# Nanobody substitutions against a DUF4411 family protein

The nanobody covered a largely helical surface on a DUF4411 family protein from Betaproteobacteria, where aromatic and aliphatic side chains lay among charged ones.

Target: MSGVQPKVKYCIDTCAIVDAGERYYPIDVFPTFWDNLDGLAQSGRLKAPNMLVKELGKQTEAWRDWVYSRADLLLIPPDREFFSHLTDVVQVYESYNNGQFNMEKIGGDPFFIALAKQYHLTLITVENNRQGGFRIPHICKQLNIKTVTLLGLNRSENWKF

Starting nanobody: QVQLVESGGGLVQAGGSLRLACIASGRTSRIKEMAWFRQAPGKEREFVAAINWRSGNTYYGESVKGRFTISRDNAKNTVYLQMNRLKPEDTAVYFCAAAQVAGFYYDNENAYKFWGQGTQVTVSS

This is the structural model for those sequences.
Amino acid sequence: MSGVQPKVKYCIDTCAIVDAGERYYPIDVFPTFWDNLDGLAQSGRLKAPNMLVKELGKQTEAWRDWVYSRADLLLIPPDREFFSHLTDVVQVYESYNNGQFNMEKIGGDPFFIALAKQYHLTLITVENNRQGGFRIPHICKQLNIKTVTLLGLNRSENWKF
Amino acid sequence: QVQLVESGGGLVQAGGSLRLACIASGRTSRIKEMAWFRQAPGKEREFVAAINWRSGNTYYGESVKGRFTISRDNAKNTVYLQMNRLKPEDTAVYFCAAAQVAGFYYDNENAYKFWGQGTQVTVSS
């Protein structure tokens, strides 16, 4: 009997969805990318916290409709364990900012990291070029949470376009 | 490590007003959000109002919106709930709660780690 390596399960953050839809893989030009993402969602390998819906609640876009039509597959509602993980994530943010953590400056990032921590997901995010130390890859490194970029996702899943 | 003590409950006639206070003590520096919940006999606990400790942003349950006001006094580590135009259906034990996280889940009781013992509010016809 051979062991089968479990396939990677992902959490996707807001910026990665927005960048995919608006910049790198517009649905009208790269429908195959979104079909592949749908495959992850349908197989239970792509998740996000309910915070995703709040952060996407602006103008109507095709990629926003793509997310909303899959809410039952993608979104994991918070339980008590989630808030325990979220508290741990916030404490790591506070250690980098000398206790000057401000939720308004970092938005929903801790919620995505907390979900990835809770369910052992690889967090799909964009490279963070912002200065100031609130970078998802840095926080995830401290918490031993794997991250990938959109390119890294394509490579990890052997997606070609 | 955080203690919450409510006060200001009591008996009031319908249409009246009441002001609850909740004093936080202990390790309050990590409190990010405070809220009021209530529980009527035989009912599940219900979200009433929340306030973000740093920004002062407020949120309200639909049944109390426009009648209740949550506010804070950071110098006294105190949160208030001003309850106006009270109705018999507002009769409940009111609980103060504090969270070390803030944001999207302000109305989810599981987000709140610290809880007071509750104060009874009774609204008579």

The binder's CDR3 lay across target M51, F83, L86 and their neighbours, while CDR1 reached target E94. Numbering ran sequentially along each chain, without an antibody scheme. All structures were predicted, and every binding outcome came from scoring their interfaces rather than from measurement. Each round altered the template, meaning the best design so far.

## Round 1: V101Y and F104V

In CDR3, V101 rested against target L86 and T87, and F104 against target M51 and K54. Predicted binding was reduced. The variant could not be placed reliably; tyrosine may have crowded its site, or valine may have left the phenylalanine's space unfilled.

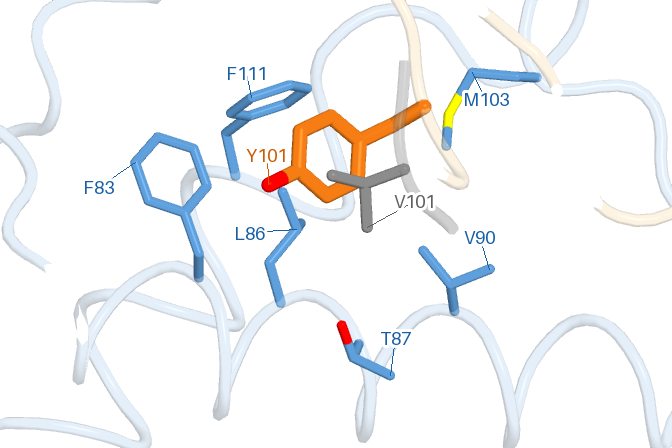
V101Y near target L86, T87 and V90, with the old side chain gray, the new one orange and target residues blue. In every panel, a dashed line is a polar contact in that particular model; a bond that most other predictions lack is treated as absent in the text.

## Round 2: N57Y and A111L

N57 in CDR2 had no consistent partner, while A111 in CDR3 touched target F83. Computed binding went down. No dependable arrangement emerged, though leucine was possibly too bulky beside that ring.

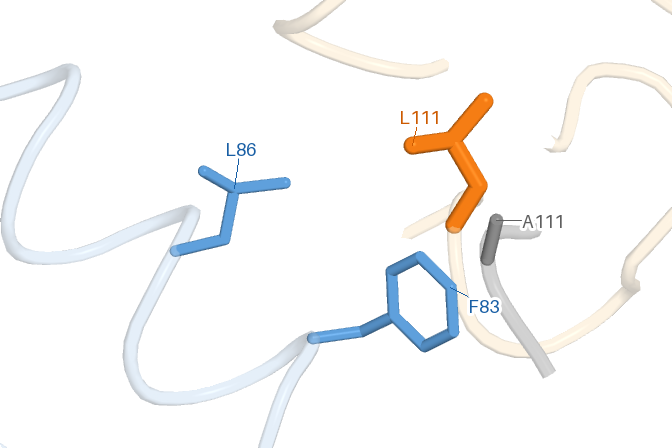
A111L beside target F83 and L86.

## Round 3: R54V and Y105E

R54 in CDR2 grazed target F101, and Y105 in CDR3 sat among target P78, F82, F83 and F111. The pair was inferior by the score. Its placement was uncertain, but burying a carboxylate among nonpolar rings would probably be costly.

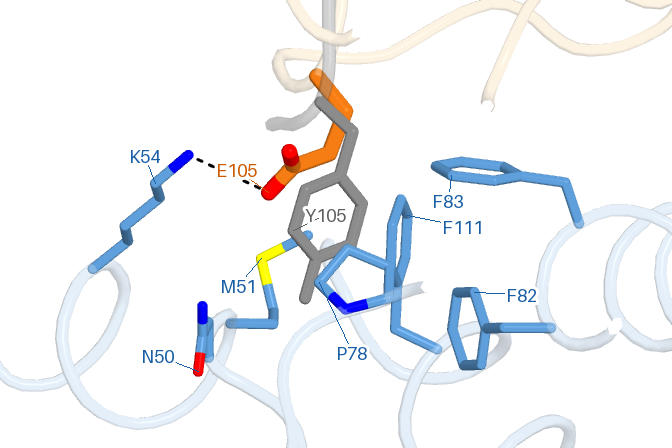
Y105E with target P78, F82, F83 and F111.

## Round 4: A102M and Y105W

Both substitutions enlarged CDR3 residues: A102, which brushed target F111, and Y105, in the target's aromatic cluster. Predicted binding was reduced, and no clear binding mode appeared. Space may have been too tight for either or both.

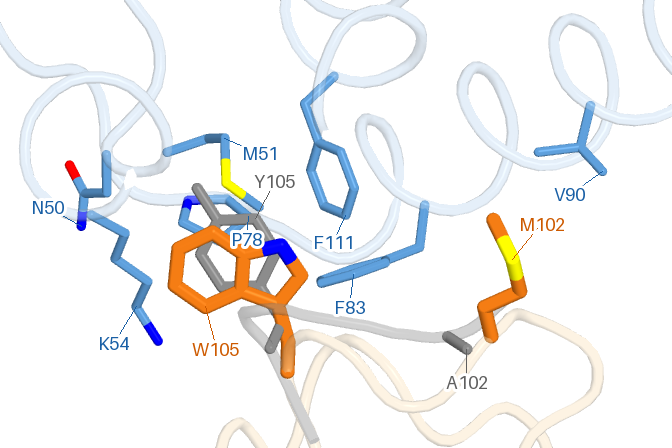
Y105W and A102M near target M51, F83 and F111.

## Round 5: F104W and A111P

F104 had contacted target M51 and K54, and A111 target F83. These substitutions were predicted to destabilize the complex. The geometry remained unresolved; the indole might have fitted poorly, or proline might have distorted CDR3.

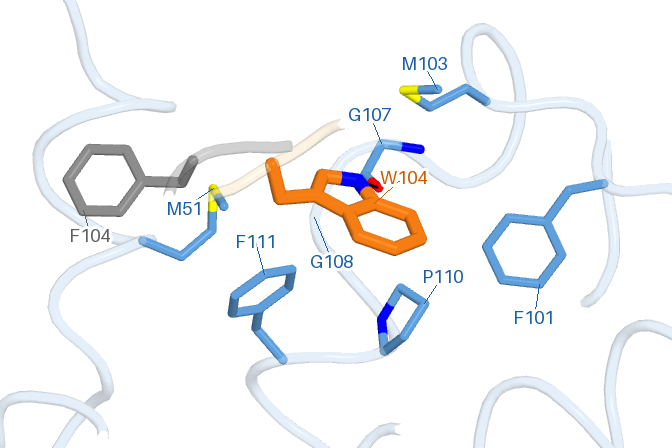
F104W near target M51, M103 and F111.

## Round 6: Y105F and N108D

Y105, in the aromatic cluster, lost its hydroxyl, and CDR3's N108, against target F83, became acidic. Computed binding went down. Without a trustworthy structure, the missing hydroxyl and the new charge were both plausible causes.

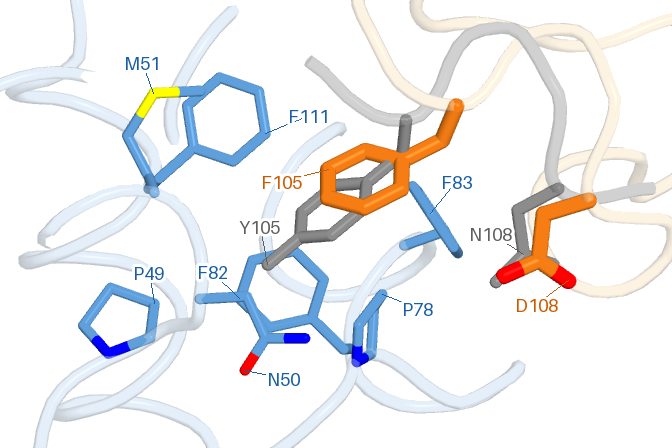
Y105F and N108D with target N50, M51 and F83.

## Round 7: Y105V and N108T

The same two neighbours of target F83 became beta-branched. By the score, the variant was inferior. It found no convincing orientation, perhaps because valine could not reach as far as tyrosine.

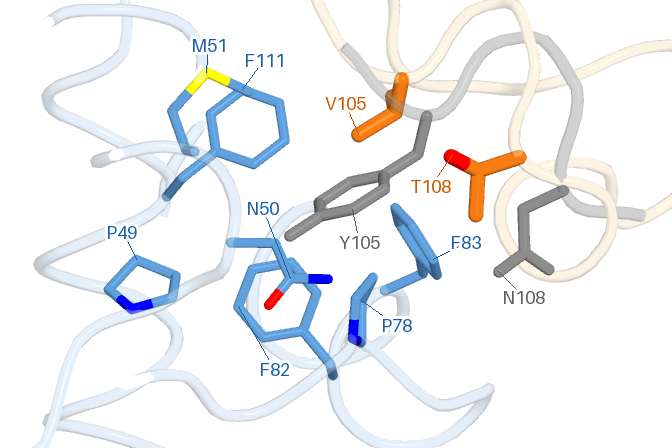
Y105V and N108T near target P78, F82 and F83.

## Round 8: Q100L and Y105V

Valine again replaced the tyrosine in the aromatic cluster, while leucine replaced CDR3's Q100, which skimmed target T87. Predicted binding was reduced, with the docking uncertain. A second decline with Y105V suggested that the ring mattered, although neither round isolated it.

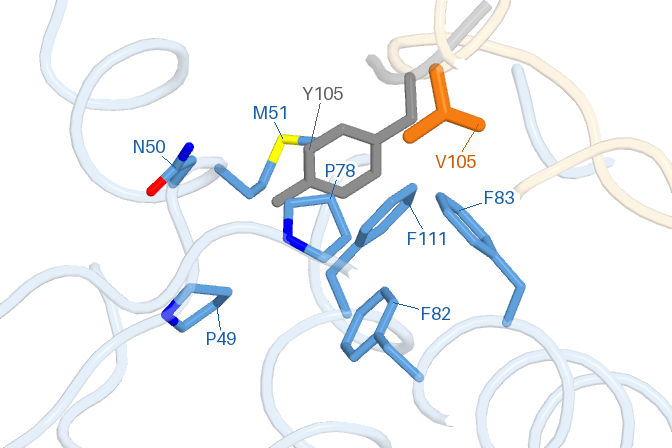
Y105V among target P78, F82, F83 and F111.

## Round 9: E33D and Q100N

Each side chain was shortened by one methylene. E33 in CDR1 had no lasting target contact, and Q100 only just reached target T87. Predicted binding was greatly improved, and this variant became the template.

N100 now packed against target T87, while D33 remained without a partner. Binder V101 gained target V90, and Y105 formed hydrogen bonds to target N50 and the M51 backbone. Packing of F104 on target K54 and of N108 on target F83 was lost. The shorter residues may have let CDR3 settle more favorably, though their contributions could not be separated.

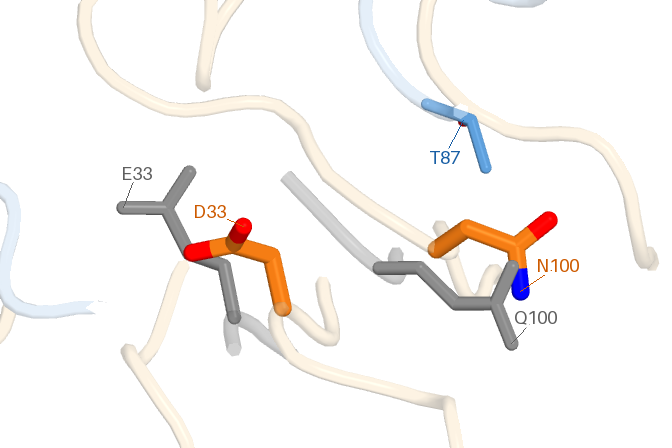
Q100N and E33D, shown with target T87.

## Round 10: V101L and N110L

Within CDR3, V101 touched target L86 and V90, and N110 touched target D79, R80 and F83. Computed binding went up, so both leucines joined D33 and N100 in the template.

L101 kept valine's partners and added target F101 and F111, while L110 retained target D79 and F83. Elsewhere, N100 formed a hydrogen bond to target T87, K32 met target V90, and F104 regained its packing with target K54. Fuller coverage of nonpolar surface was a likely explanation for the pair's gain.

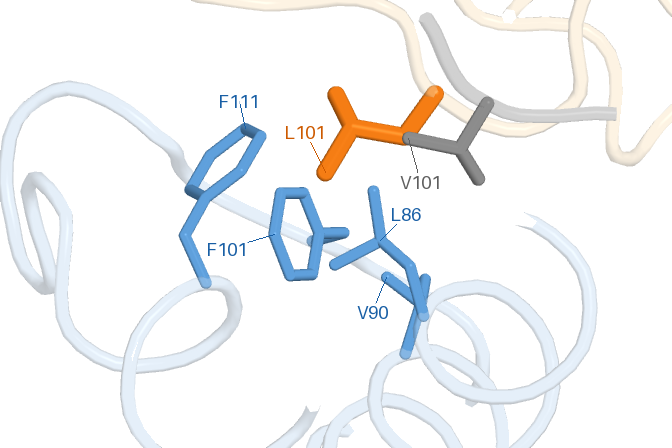
V101L among target L86, V90, F101 and F111.

## Round 11: L101V and F104I

L101 spanned target L86, V90, F101 and F111. F104 lay against target M51, K54, E55, M103 and F111, with its backbone hydrogen-bonded to K54. The variant was far inferior by the score.

Valine reached only target L86 and V90, and isoleucine kept only its packing with M51, K54 and F111. The hydrogen bond from N100 to target T87 also disappeared. Smaller, branched side chains apparently underfilled this surface.

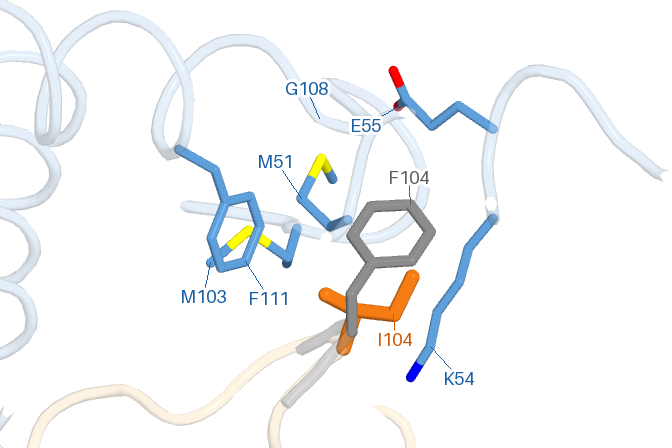
F104I with target M51, K54, E55, M103 and F111.

## Round 12: K32W and L110E

K32 in CDR1 formed a salt bridge with target E94 and leaned on V90 and F101; L110 touched target D79 and F83. Computed binding went down sharply.

W32 contacted target F101 and M103 but could not keep the salt bridge. E110 retained target F83 and hydrogen-bonded to the R80 backbone. Other contacts shifted, with binder L101 trading target F101 for M103 and P110. The lost charge pair, or an acid near target D79, probably outweighed the gains.

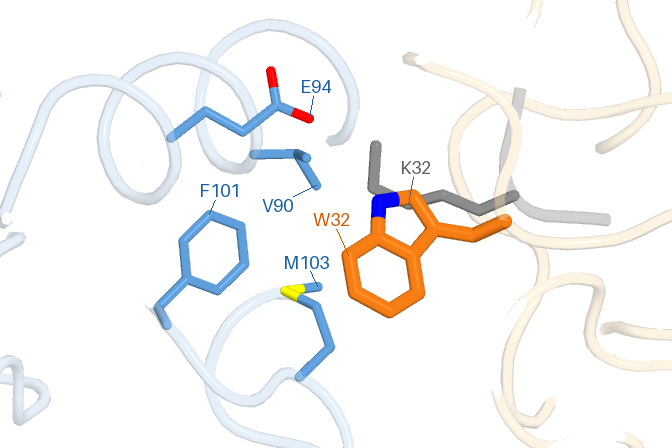
K32W near target V90, E94, F101 and M103.

## Round 13: F104Q and Y112R

F104 covered the patch around target M51, whereas Y112 in CDR3 had no regular partner. The pair was predicted to destabilize the complex severely. No reliable structure resulted, but polar glutamine seemed a poor replacement for a closely packed ring.

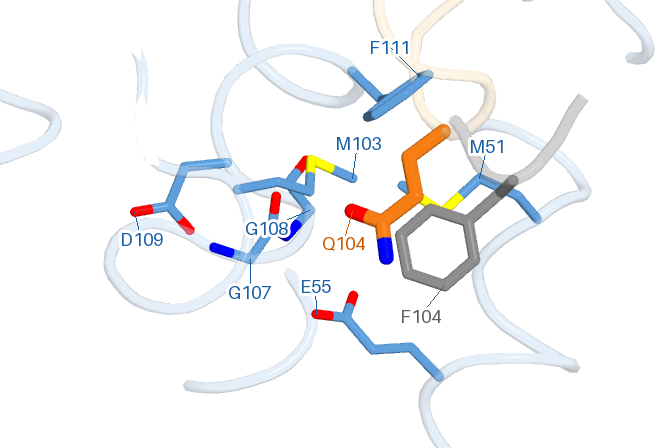
F104Q, laid onto the template's pose, near target M51, E55, M103 and F111.

## Round 14: K32H and A111F

K32 had paired with target E94, and A111 had rested on target F83. Predicted binding was greatly reduced, and the binder's position was ill-defined. Shorter, mostly neutral histidine may have forfeited the salt bridge, while phenylalanine may have crowded F83.

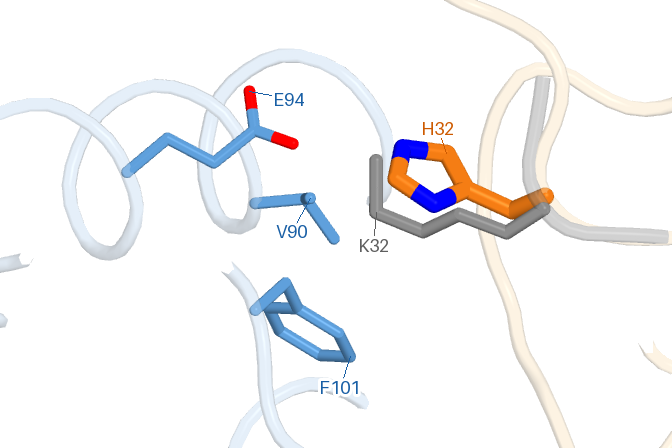
K32H, laid onto the template's pose, beside target V90, E94 and F101.

## Round 15: K32T and Y105V

These substitutions removed the lysine facing target E94 and the tyrosine linking the target's aromatic cluster to N50 and M51. By the score, the result was far inferior. The complex could not be modelled with confidence, plausibly because two anchors went at once.

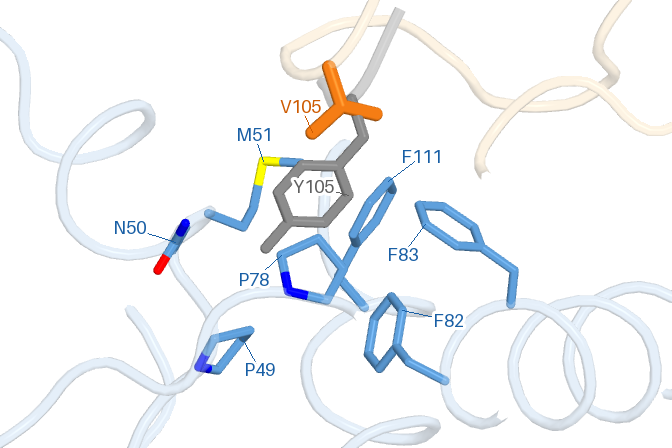
Y105V with target N50, M51, F82 and F83.

## Round 16: L101I and A102S

L101 filled the space by target L86, V90, F101 and F111, and A102 lightly met F111. Computed binding went down steeply. No credible set of contacts was available to explain it; branching nearer the backbone or serine's polarity might have been responsible.

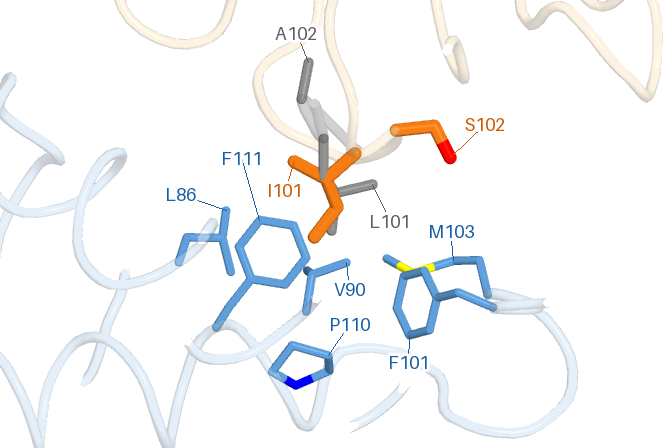
L101I and A102S near target L86, V90, F101 and F111.

## Round 17: S55D and L110F

S55 in CDR2 made glancing contact with target E104, and L110 lay on target D79 and F83. Predicted binding was reduced.

D55 had no persistent partner, and F110 packed against target R80 and F83. N108 regained target F83, but R30 lost target Q91, and K32 lost both target V90 and the E94 salt bridge. Repulsion from E104 or the bulkier ring may have tilted CDR1 away.

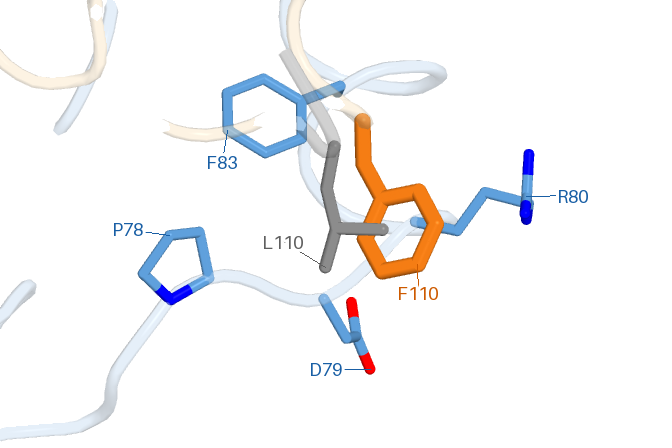
L110F beside target P78, D79, R80 and F83.

## The final design and what the target favored

The best design came from round 10 and carried E33D, Q100N, V101L and N110L. Its interface was confidently modelled, and its predicted binding was greatly improved over the start.

Final nanobody: QVQLVESGGGLVQAGGSLRLACIASGRTSRIKDMAWFRQAPGKEREFVAAINWRSGNTYYGESVKGRFTISRDNAKNTVYLQMNRLKPEDTAVYFCAAANLAGFYYDNELAYKFWGQGTQVTVSS

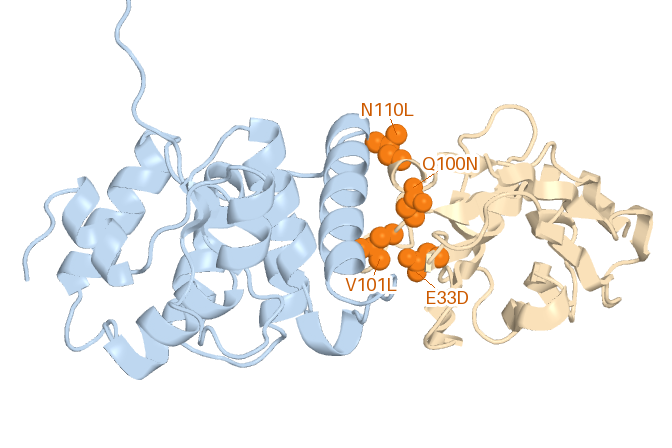
The whole final complex, with the target pale blue, the binder pale orange and side chains that differ from the start as orange spheres.

The predictions favored a closely fitted hydrophobic CDR3. Binder position 101 did best with leucine, reaching target L86, V90, F101 and F111, and position 104 with phenylalanine, over target M51, K54 and M103. At 105, tyrosine combined aromatic packing with hydrogen bonds to target N50 and M51.

Around this core, the models preferred binder K32 opposite target E94, short N100 at target T87 together with D33, and L110 with small A111 against target F83.

They argued against replacing either central aromatic residue, removing the lysine at 32, enlarging 111, or putting a beta-branched residue at 101. Because substitutions always came in pairs, each preference for a single position remained an inference.